# Mutating an antibody Fv against a dodecin domain-containing protein

The target is a dodecin domain-containing protein from Gammaproteobacteria: MNCIYDPRGERIAMTVSSVSTLTASSPESWQDALVRGVARARKTLRGIHRVEVIAERALVERGEIKNYEVELKIIFSLDD

The starting Fv, with its heavy chain (HC) and light chain (LC) each numbered sequentially: VH: QVQLVQSGAEVKKPGSSVKVSCKASGGIFEEYLYSWVRQAPGQGLEWMGGIFLIIGSINYAQKFQGRVTITADESTSTAYMELSSLRSEDTAVYYCARASPKSGAFEFWGQGTLVTVSS VL: DIVMTQSPDSLAVSLGERATINCKSSQSLKHGLLSQDQLAWYQQKPGQPPKLLIYWASNRASGVPDRFSGSGSGTDFTLTISSLQAEDVAVYYCQQASLFTSTFGQGTKVEIK

Predicted structure:
């Protein structure tokens, strides 16, 4: 568990949390892939309070990294 | 081409507030992290905080928590930093900077805005 | 907050000689499992904004001469100017940067001896 995101900057006590898993990528970096993943999750999920990085991967072609991939666990509240 | 253009110099009295603007060009405004960094005369660089609209993140350095407010207006591609309860030690050049999506390092900087706080 | 400490505070070096600046962080600067160190170096000349020299501890930014090199990992980092030139007289800053927070070292002034 290497990265924790809290969009409100505060710890909030949650009674029920749900989990969604997604993969995101970036030609720039794993950090940018994380940003893109969170941004996409915010379009459909409300109450995101934790993001866990499950894996970091690179797609390589002819010895060069073409894409940085992350697998994310998005943890969000059902009550907003 | 990326440009960060800041508002002009200001002279302020102690106890007042100042709001500095940073108009960005190049790229999609909300997709970048914009930070504010100040530098008092003869002193080093001091990160104040930053805003990253696409992930809904605003963060402040502990030293400035409670006195600084960072906002942004997507329609004008402009970031703002407001510092309240000004004191003479707040006299500094205030920079905005845009982080590289690759490294997080501040690749592009505004020209700086001198804020002078005097009686 | 992560504390970034540079040494020395100032440094006088003869033209053509090697300049070495150290930076130590209070915590490891690695991000993620495959991480690069989130450490950058900047050069600042009087009256100008800072200029990015090095990112990820050892990668030169575009247009930066190869006499500038960065090294180190974890908590201990070094910027080296292999052959100091007149235009390298400046203040140098290390920076810890993440997508959320940042901290600068106090700066190291480099002068010609």
């Amino acid at each position: 568990m290497n990265c924790i995101y809290d969009p409100r900057g505060e710890r909030i006590a949650m009674t029920v949390s749900s989990v969604s898993t997604l993969t995101a990528s970036s030609p720039e970096s794993w950090q940018d892939a994380l940003v893109r993943g969170v941004a996409r999750a915010r379009k459909t999920l409300r109450g995101i309070h934790r993001v866990e990085v499950i894996a970091e991967r690179a797609l390589v072609e002819r010895g060069e990294i073409k894409n940085y991939e992350v697998e994310l666990k998005i943890i969000f509240s059902l009550d907003d | 081409q990326v440009q960060l253009v800041q508002s002009g110099a200001e002279v302020k009295k102690p106890g007042s507030s100042v709001k500095v603007s940073c108009k960005a060009s190049g790229g999609i405004f909300e997709e970048y992290l914009y930070s504010w960094v100040r530098q008092a005369p003869g002193q080093g660089l001091e990160w104040m905080g930053g805003i990253f609209l696409i992930i809904g993140s605003i963060n402040y350095a502990q030293k400035f928590q409670g006195r600084v407010t960072i906002t942004a207006d997507e329609s004008t591609s402009t970031a703002y930093m407001e510092l309240s309860s000004l004191r003479s030690e707040d006299t500094a050049v205030y920079y905005c900077a845009r982080a590289s999506p690759k490294s997080g390092a501040f690749e592009f900087w505004g020209q700086g805005t001198l804020v002078t706080v005097s009686s | 907050d992560i504390v970034m400490t540079q040494s020395p505070d100032s440094l006088a070096v003869s033209l053509g000689e090697r300049a070495t600046i150290n930076c130590k962080s209070s915590q490891s600067l690695k991000h993620g499992l495959l991480s690069q160190d989130q450490l950058a170096w900047y050069q600042q000349k009087p009256g100008q904004p800072p200029k990015l020299l090095i990112y990820w501890a050892s990668n030169r930014a575009s247009g930066v001469p190869d006499r500038f090199s960065g090294s180190g990992s974890g908590t201990d980092f070094t910027l080296t100017i292999s052959s100091l030139q007149a235009e390298d007289v400046a203040v140098y800053y290390c920076q810890q940067a993440s997508l959320f927070t940042s901290t600068f070292g106090q700066g190291t002034k480099v002068e010609i001896k």

No experiments stand behind these structures or binding outcomes; all are predictions.

1. Put simply, I to T at HC position 55 is predicted to weaken binding relative to the incumbent, the best design so far. HC I55, in CDR-H2, rests on the target's helical V35 and V38, while the mutant has no reliable pose. Threonine is smaller and polar, so it probably covers these valines poorly.

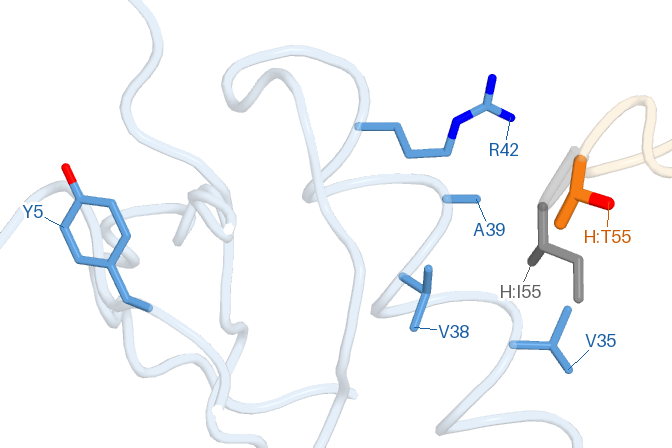
I to T at HC position 55 near target V35 and V38, with the old side chain gray, the new one orange and target residues blue. Each close-up shows one of several predicted models, with close polar atoms joined by dashes; some don't hold up in repeat predictions, and the text doesn't count them.

2. Given K to Y at HC position 102, L to K at LC position 33 and W to Y at LC position 56, the binder is predicted to bind worse. HC K102, in CDR-H3, lies against target E28 and makes a backbone hydrogen bond to target S29; both LC residues only graze the target. Losing a positive charge beside E28 may hurt, but the mutant's placement is uncertain.

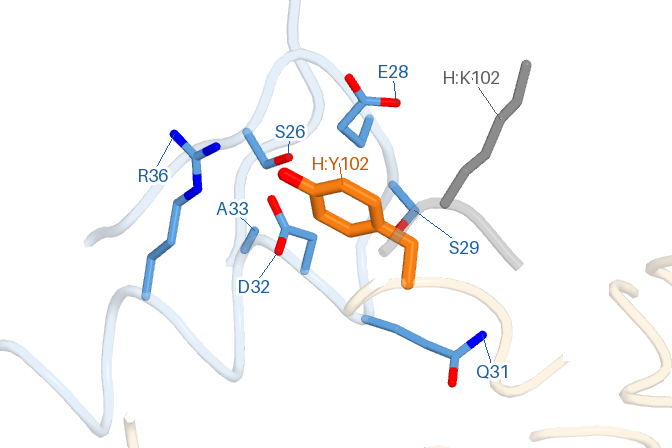
K to Y at HC position 102, overlaid on the incumbent's pose near target E28 and S29.

3. This mutant carries I to L at HC position 55, G to P at LC position 32, L to W at LC position 34 and F to L at LC position 100, and is predicted to underperform the incumbent. Besides altering the valine contact, it replaces LC L34, which meets target W30, and LC F100, which meets target Y5. Proline also restricts CDR-L1. Without a dependable pose, these effects cannot be separated.

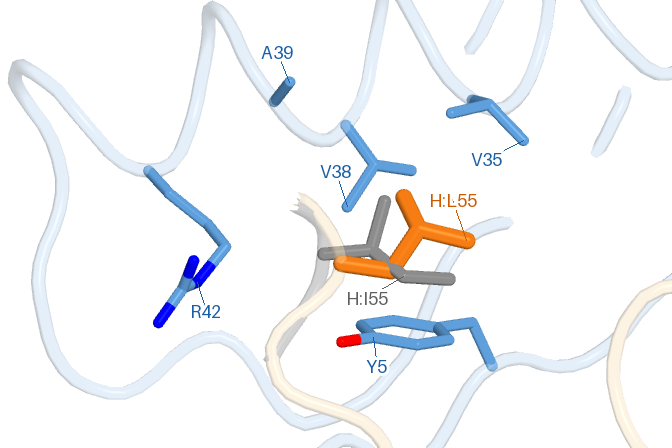
I to L at HC position 55, overlaid on the incumbent's pose near target V35 and V38.

4. Together, L to N at HC position 53, I to F at HC position 55 and G to L at LC position 32 lower predicted affinity. HC L53 and LC G32 merely brush target R42 and E56, respectively. An aromatic ring might crowd the target's valines, though no clear pose emerges to support this.

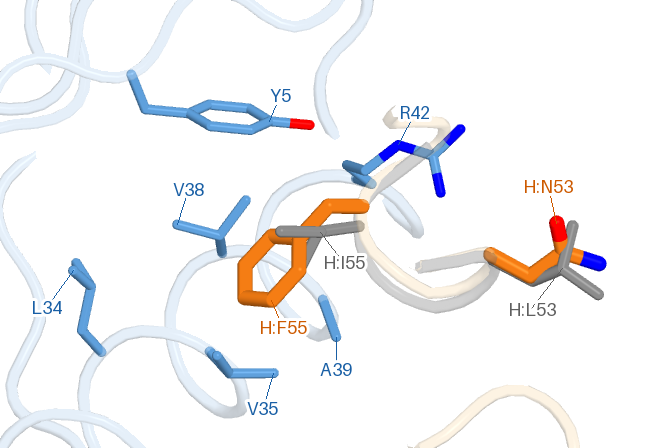
L to N at HC position 53 and I to F at HC position 55, overlaid on the incumbent's pose near target V35, V38 and R42.

5. If the binder receives I to T at HC position 55, P to I at HC position 101 and L to A at LC position 33, it is expected to bind worse. HC P101 makes a backbone hydrogen bond to target S29, and LC L33 skims target E56. The new contacts are unresolved, but the threonine, unfavorable alone, could account for the decline.

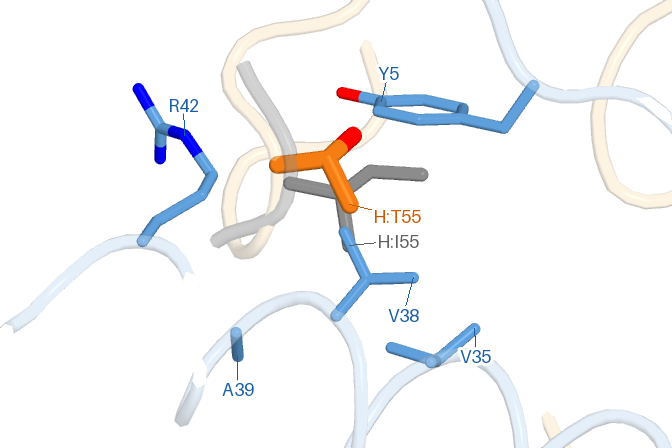
I to T at HC position 55, overlaid on the incumbent's pose near target V35, V38 and A39.

6. Here I to T at HC position 55 joins G to A at HC position 56, S to N at HC position 103 and G to L at LC position 32, and the mutant trails the incumbent in predicted binding. The three added mutations replace small residues at the interface's fringe. They do not make up for the threonine, and the pose is again uncertain.

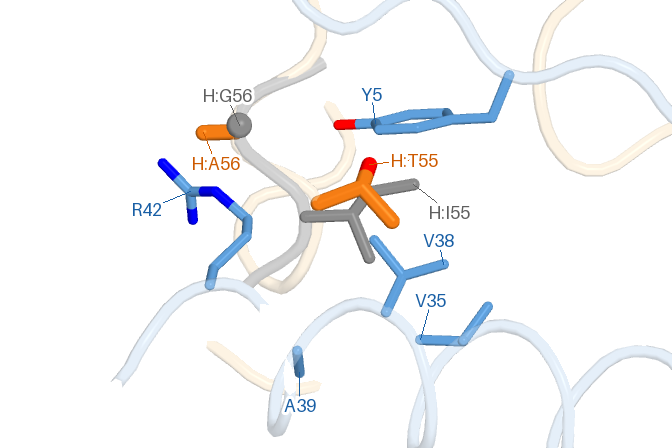
I to T at HC position 55 and G to A at HC position 56, overlaid on the incumbent's pose near target V38 and R42.

7. On its own, P to K at HC position 101 tightens predicted binding and gives a new incumbent. Lysine keeps the backbone hydrogen bond to target S29 and adds contact with target D32, although it sits near the like-charged target R36. The pose shifts, bringing LC L33 onto target V53. A long, positive side chain plausibly suits this acidic patch, and removing proline may also relax the loop.

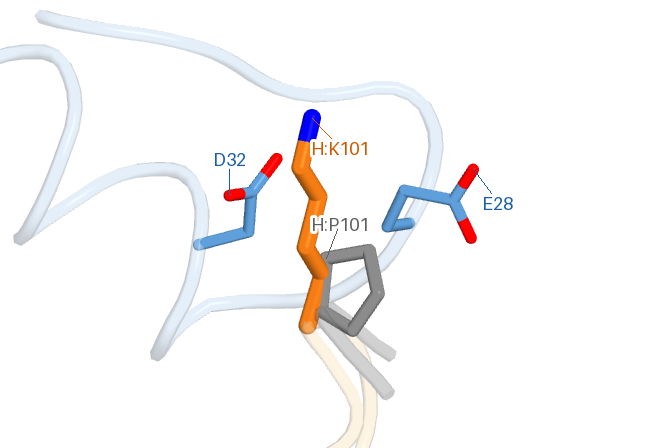
P to K at HC position 101 beside target E28 and D32.

8. With I to L at HC position 54, G to D at HC position 56 and G to L at HC position 104, the binder is predicted to bind worse. HC L54 preserves the contact with target A39 and the backbone hydrogen bond to target R42. HC D56 adds a salt bridge to R42, and HC L104 settles against target Q31. LC L33 trades its target V53 contact for a backbone hydrogen bond to target E56. These mostly added contacts do not explain the decline.

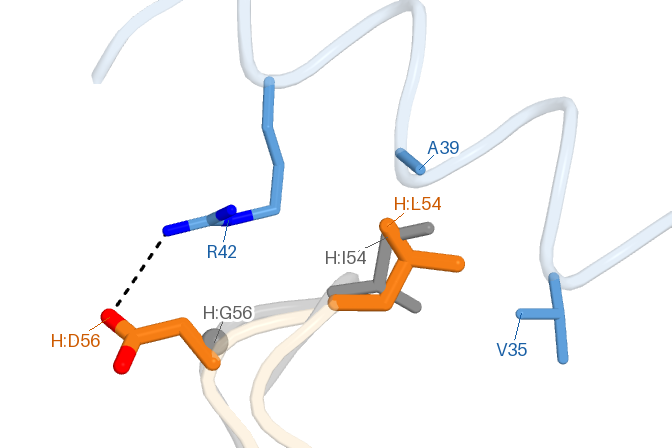
I to L at HC position 54 and G to D at HC position 56 near target A39 and R42.

9. This mutant combines F to Y at HC position 52, L to I at HC position 53, I to V at HC position 55 and G to Y at HC position 56, and falls far below the incumbent in predicted binding. These CDR-H2 residues face target V35, V38 and R42. Shrinking one hydrophobic contact while adding a hydroxyl and a large ring nearby may spoil the fit, but there is no trustworthy pose to examine.

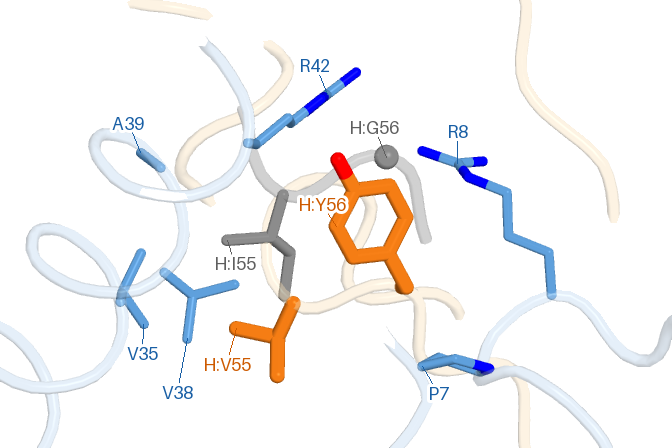
I to V at HC position 55 and G to Y at HC position 56 near target V35, V38 and R42.

10. Put simply, L to P at LC position 34 loosens the predicted grip. Leucine lies against target W30, Q31 and E56, whereas proline only grazes target W30 and I65. As the pose shifts, LC H31 gains a hydrogen bond to target E56, but HC K101 loses its bond to target S29 and LC L33 leaves target V53. Proline is probably too short and rigid here.

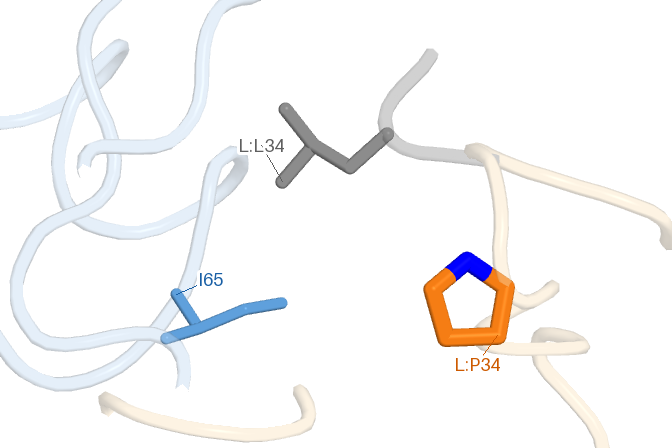
L to P at LC position 34 near target I65, with the old binder overlaid on the new pose.

11. Given E to S at HC position 30, K to Y at HC position 101, G to Y at HC position 104 and L to P at LC position 33, the binder is expected to bind far worse. HC E30 has no lasting contact, but the mutant removes the lysine beside target D32 and the leucine on target L34 and V53. Either loss, or crowding by the tyrosines, could contribute; the pose is unresolved.

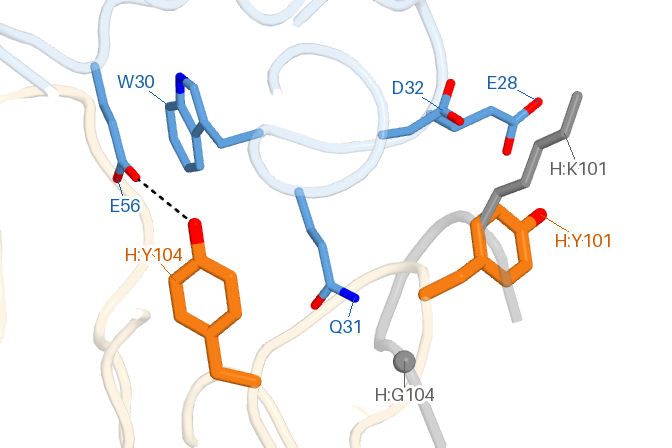
K to Y at HC position 101 and G to Y at HC position 104 near target E28, Q31 and D32.

12. Here the binder carries F to L at HC position 52, G to D at HC position 56, A to T at HC position 105 and H to A at LC position 31, and outperforms the incumbent in predicted binding, so all four are kept. HC L52 still covers target V35, HC D56 forms a salt bridge with target R42, and the other two positions make no steady contact. In the shifted pose, LC L33 leaves target V53 for W30 and a backbone hydrogen bond to E56, while HC K102 loses its bond to target S29. The salt bridge is an appealing explanation, but mutant 8 has it too, so it cannot guarantee a gain.

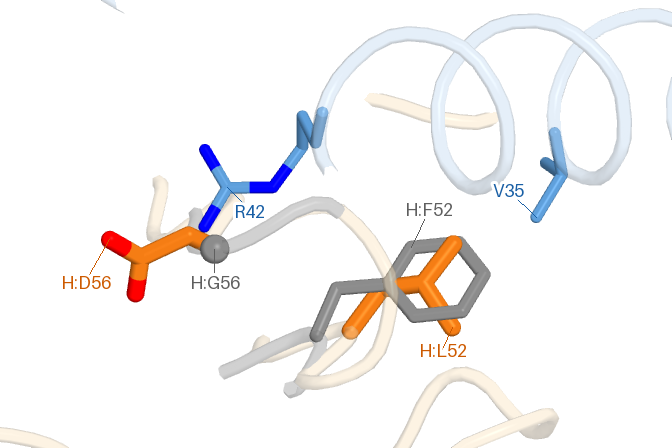
F to L at HC position 52 and G to D at HC position 56 beside target V35 and R42.

13. T to S at LC position 101 leaves predicted binding about the same, and the incumbent stays. Neither residue at this CDR-L3 position steadily touches the target, so the missing methyl group presumably matters little.

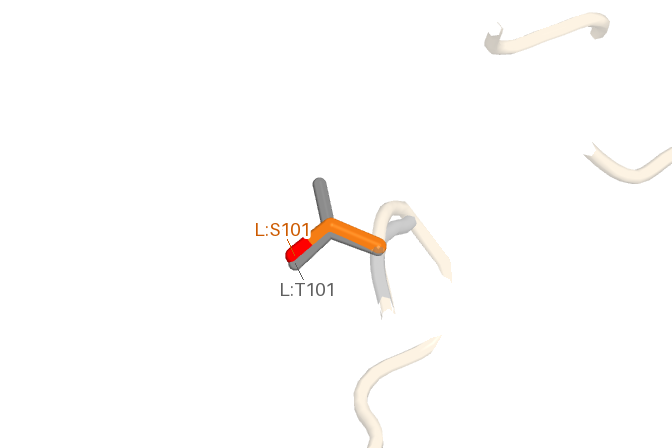
T to S at LC position 101, with no target residue close enough to draw.

14. If the binder is given I to Q at HC position 54, D to E at LC position 37 and W to I at LC position 56, it is predicted to bind better, and this mutant becomes the incumbent. HC Q54 retains contact with target A39 and restores a backbone hydrogen bond to target R42. Neither LC position contacts the target consistently. The pose shifts: HC K102 forms a salt bridge with target E28, and LC L33 moves from target W30 and E56 to target L34 and V53. The benefit may therefore be indirect, and no single mutation can claim it.

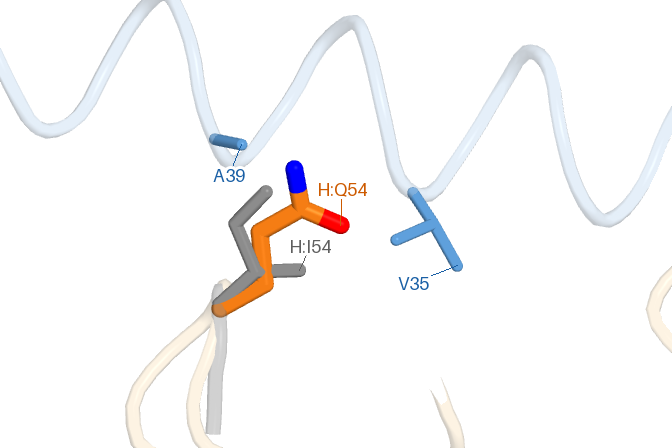
I to Q at HC position 54 beside target V35 and A39.

15. This mutant carries Q to T at HC position 54, K to Y at HC position 102, L to D at LC position 33 and S to K at LC position 35, and is predicted to underperform the incumbent by a wide margin. It removes the lysine paired with target E28, puts a charge where leucine meets target L34 and V53, and replaces the serine hydrogen-bonded to target E56. Each could be costly, though the mutant cannot be placed reliably.

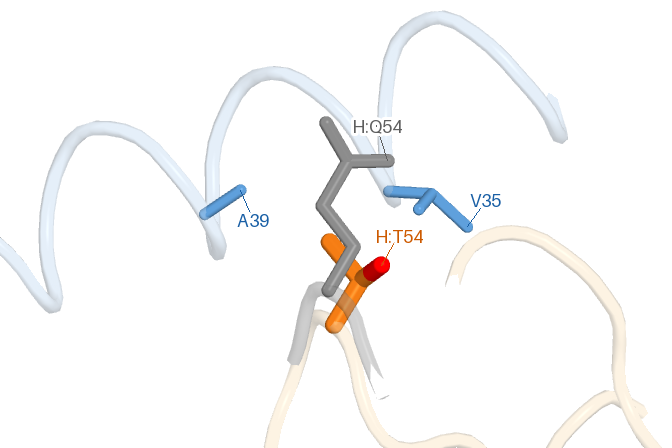
Q to T at HC position 54 near target V35 and A39.

16. Together, I to Y at HC position 55, S to R at HC position 103 and L to I at LC position 34 weaken predicted binding greatly. HC I55 now rests on target V38 and A39, LC L34 spans target W30, Q31, L34, V53 and E56, and HC S103 has no steady partner. The bulkier tyrosine or arginine may clash, but no credible pose is available.

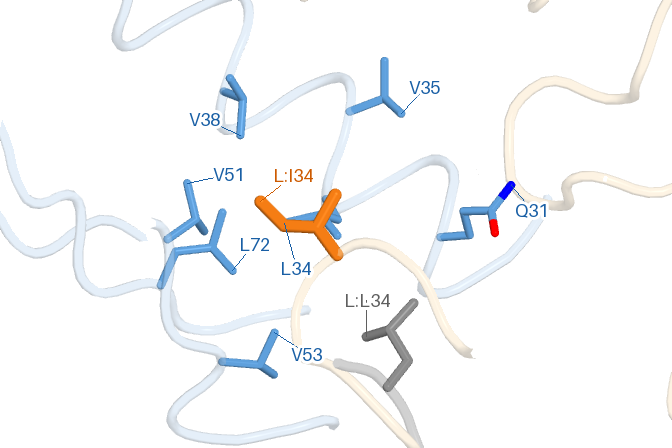
L to I at LC position 34, overlaid on the incumbent's pose near target Q31, L34 and V53.

17. Given only I to L at HC position 55, the binder is expected to bind about as well as before, so the incumbent stays. Leucine keeps the contacts with target V38 and A39 and also reaches target V35. Unlike threonine, it preserves size and hydrophobicity, which suggests that the other mutations drive the decline in mutant 3.

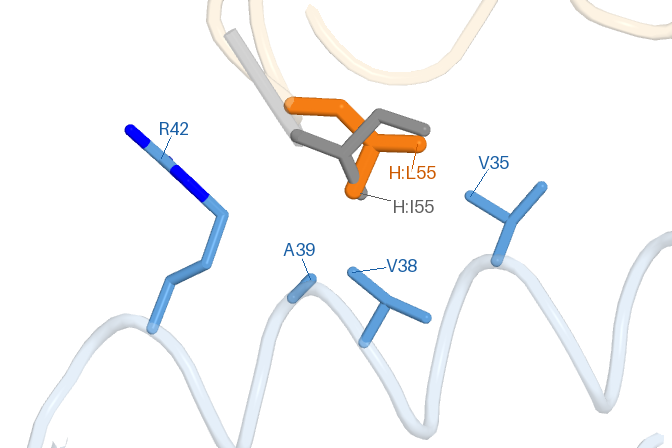
I to L at HC position 55 beside target V35, V38 and A39.

18. Here the binder carries only L to I at LC position 34, and roughly matches the incumbent in predicted binding without replacing it. Isoleucine holds target W30, Q31 and L34 but gives up V53 and E56, so those two contacts appear dispensable at this position. The result points to the HC mutations as the likelier problem in mutant 16.

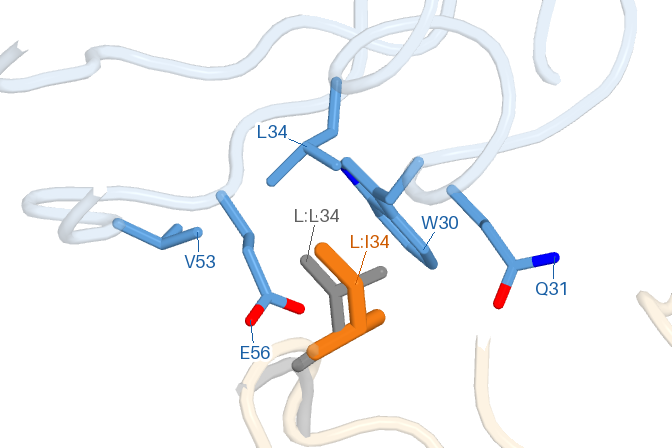
L to I at LC position 34 among target W30, Q31, L34, V53 and E56.

The best design overall is mutant 14, which also inherits the mutations of mutants 7 and 12. It has a confidently modelled interface and is predicted to bind far better than the starting Fv: VH: QVQLVQSGAEVKKPGSSVKVSCKASGGIFEEYLYSWVRQAPGQGLEWMGGILLQIDSINYAQKFQGRVTITADESTSTAYMELSSLRSEDTAVYYCARASKKSGTFEFWGQGTLVTVSS VL: DIVMTQSPDSLAVSLGERATINCKSSQSLKAGLLSQEQLAWYQQKPGQPPKLLIYIASNRASGVPDRFSGSGSGTDFTLTISSLQAEDVAVYYCQQASLFTSTFGQGTKVEIK

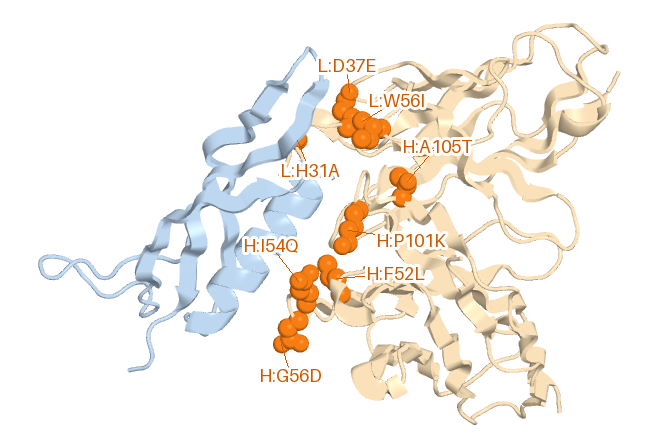
The final complex, with the target pale blue, the binder pale orange and side chains that differ from the start as orange spheres.

For this target, the predictions favor aliphatic side chains over its exposed hydrophobic surface. HC position 55 takes isoleucine or leucine against target V38 and A39, with HC L52 on target V35. LC position 34 takes leucine or isoleucine against target W30, Q31 and L34, supported by LC L33 on target L34 and V53 and by LC L99 on target Q31, L34 and V35.

Around that surface, they favor complementary charges and hydrogen bonds. Lysine at HC position 101, near target E28 and D32, is the only gain traced to a single mutation. The best design also pairs HC K102 with target E28, HC D56 and Q54 with target R42, LC S35 with target E56, and LC Q38 with target Q31, although their separate contributions are untested.

The predictions argue most directly against threonine at HC position 55 and proline at LC position 34. Aromatic residues at HC positions 55, 56, 101, 102 and 104, and charges or proline at LC position 33, also look risky, but they appear only in combined mutants, so that evidence is weaker.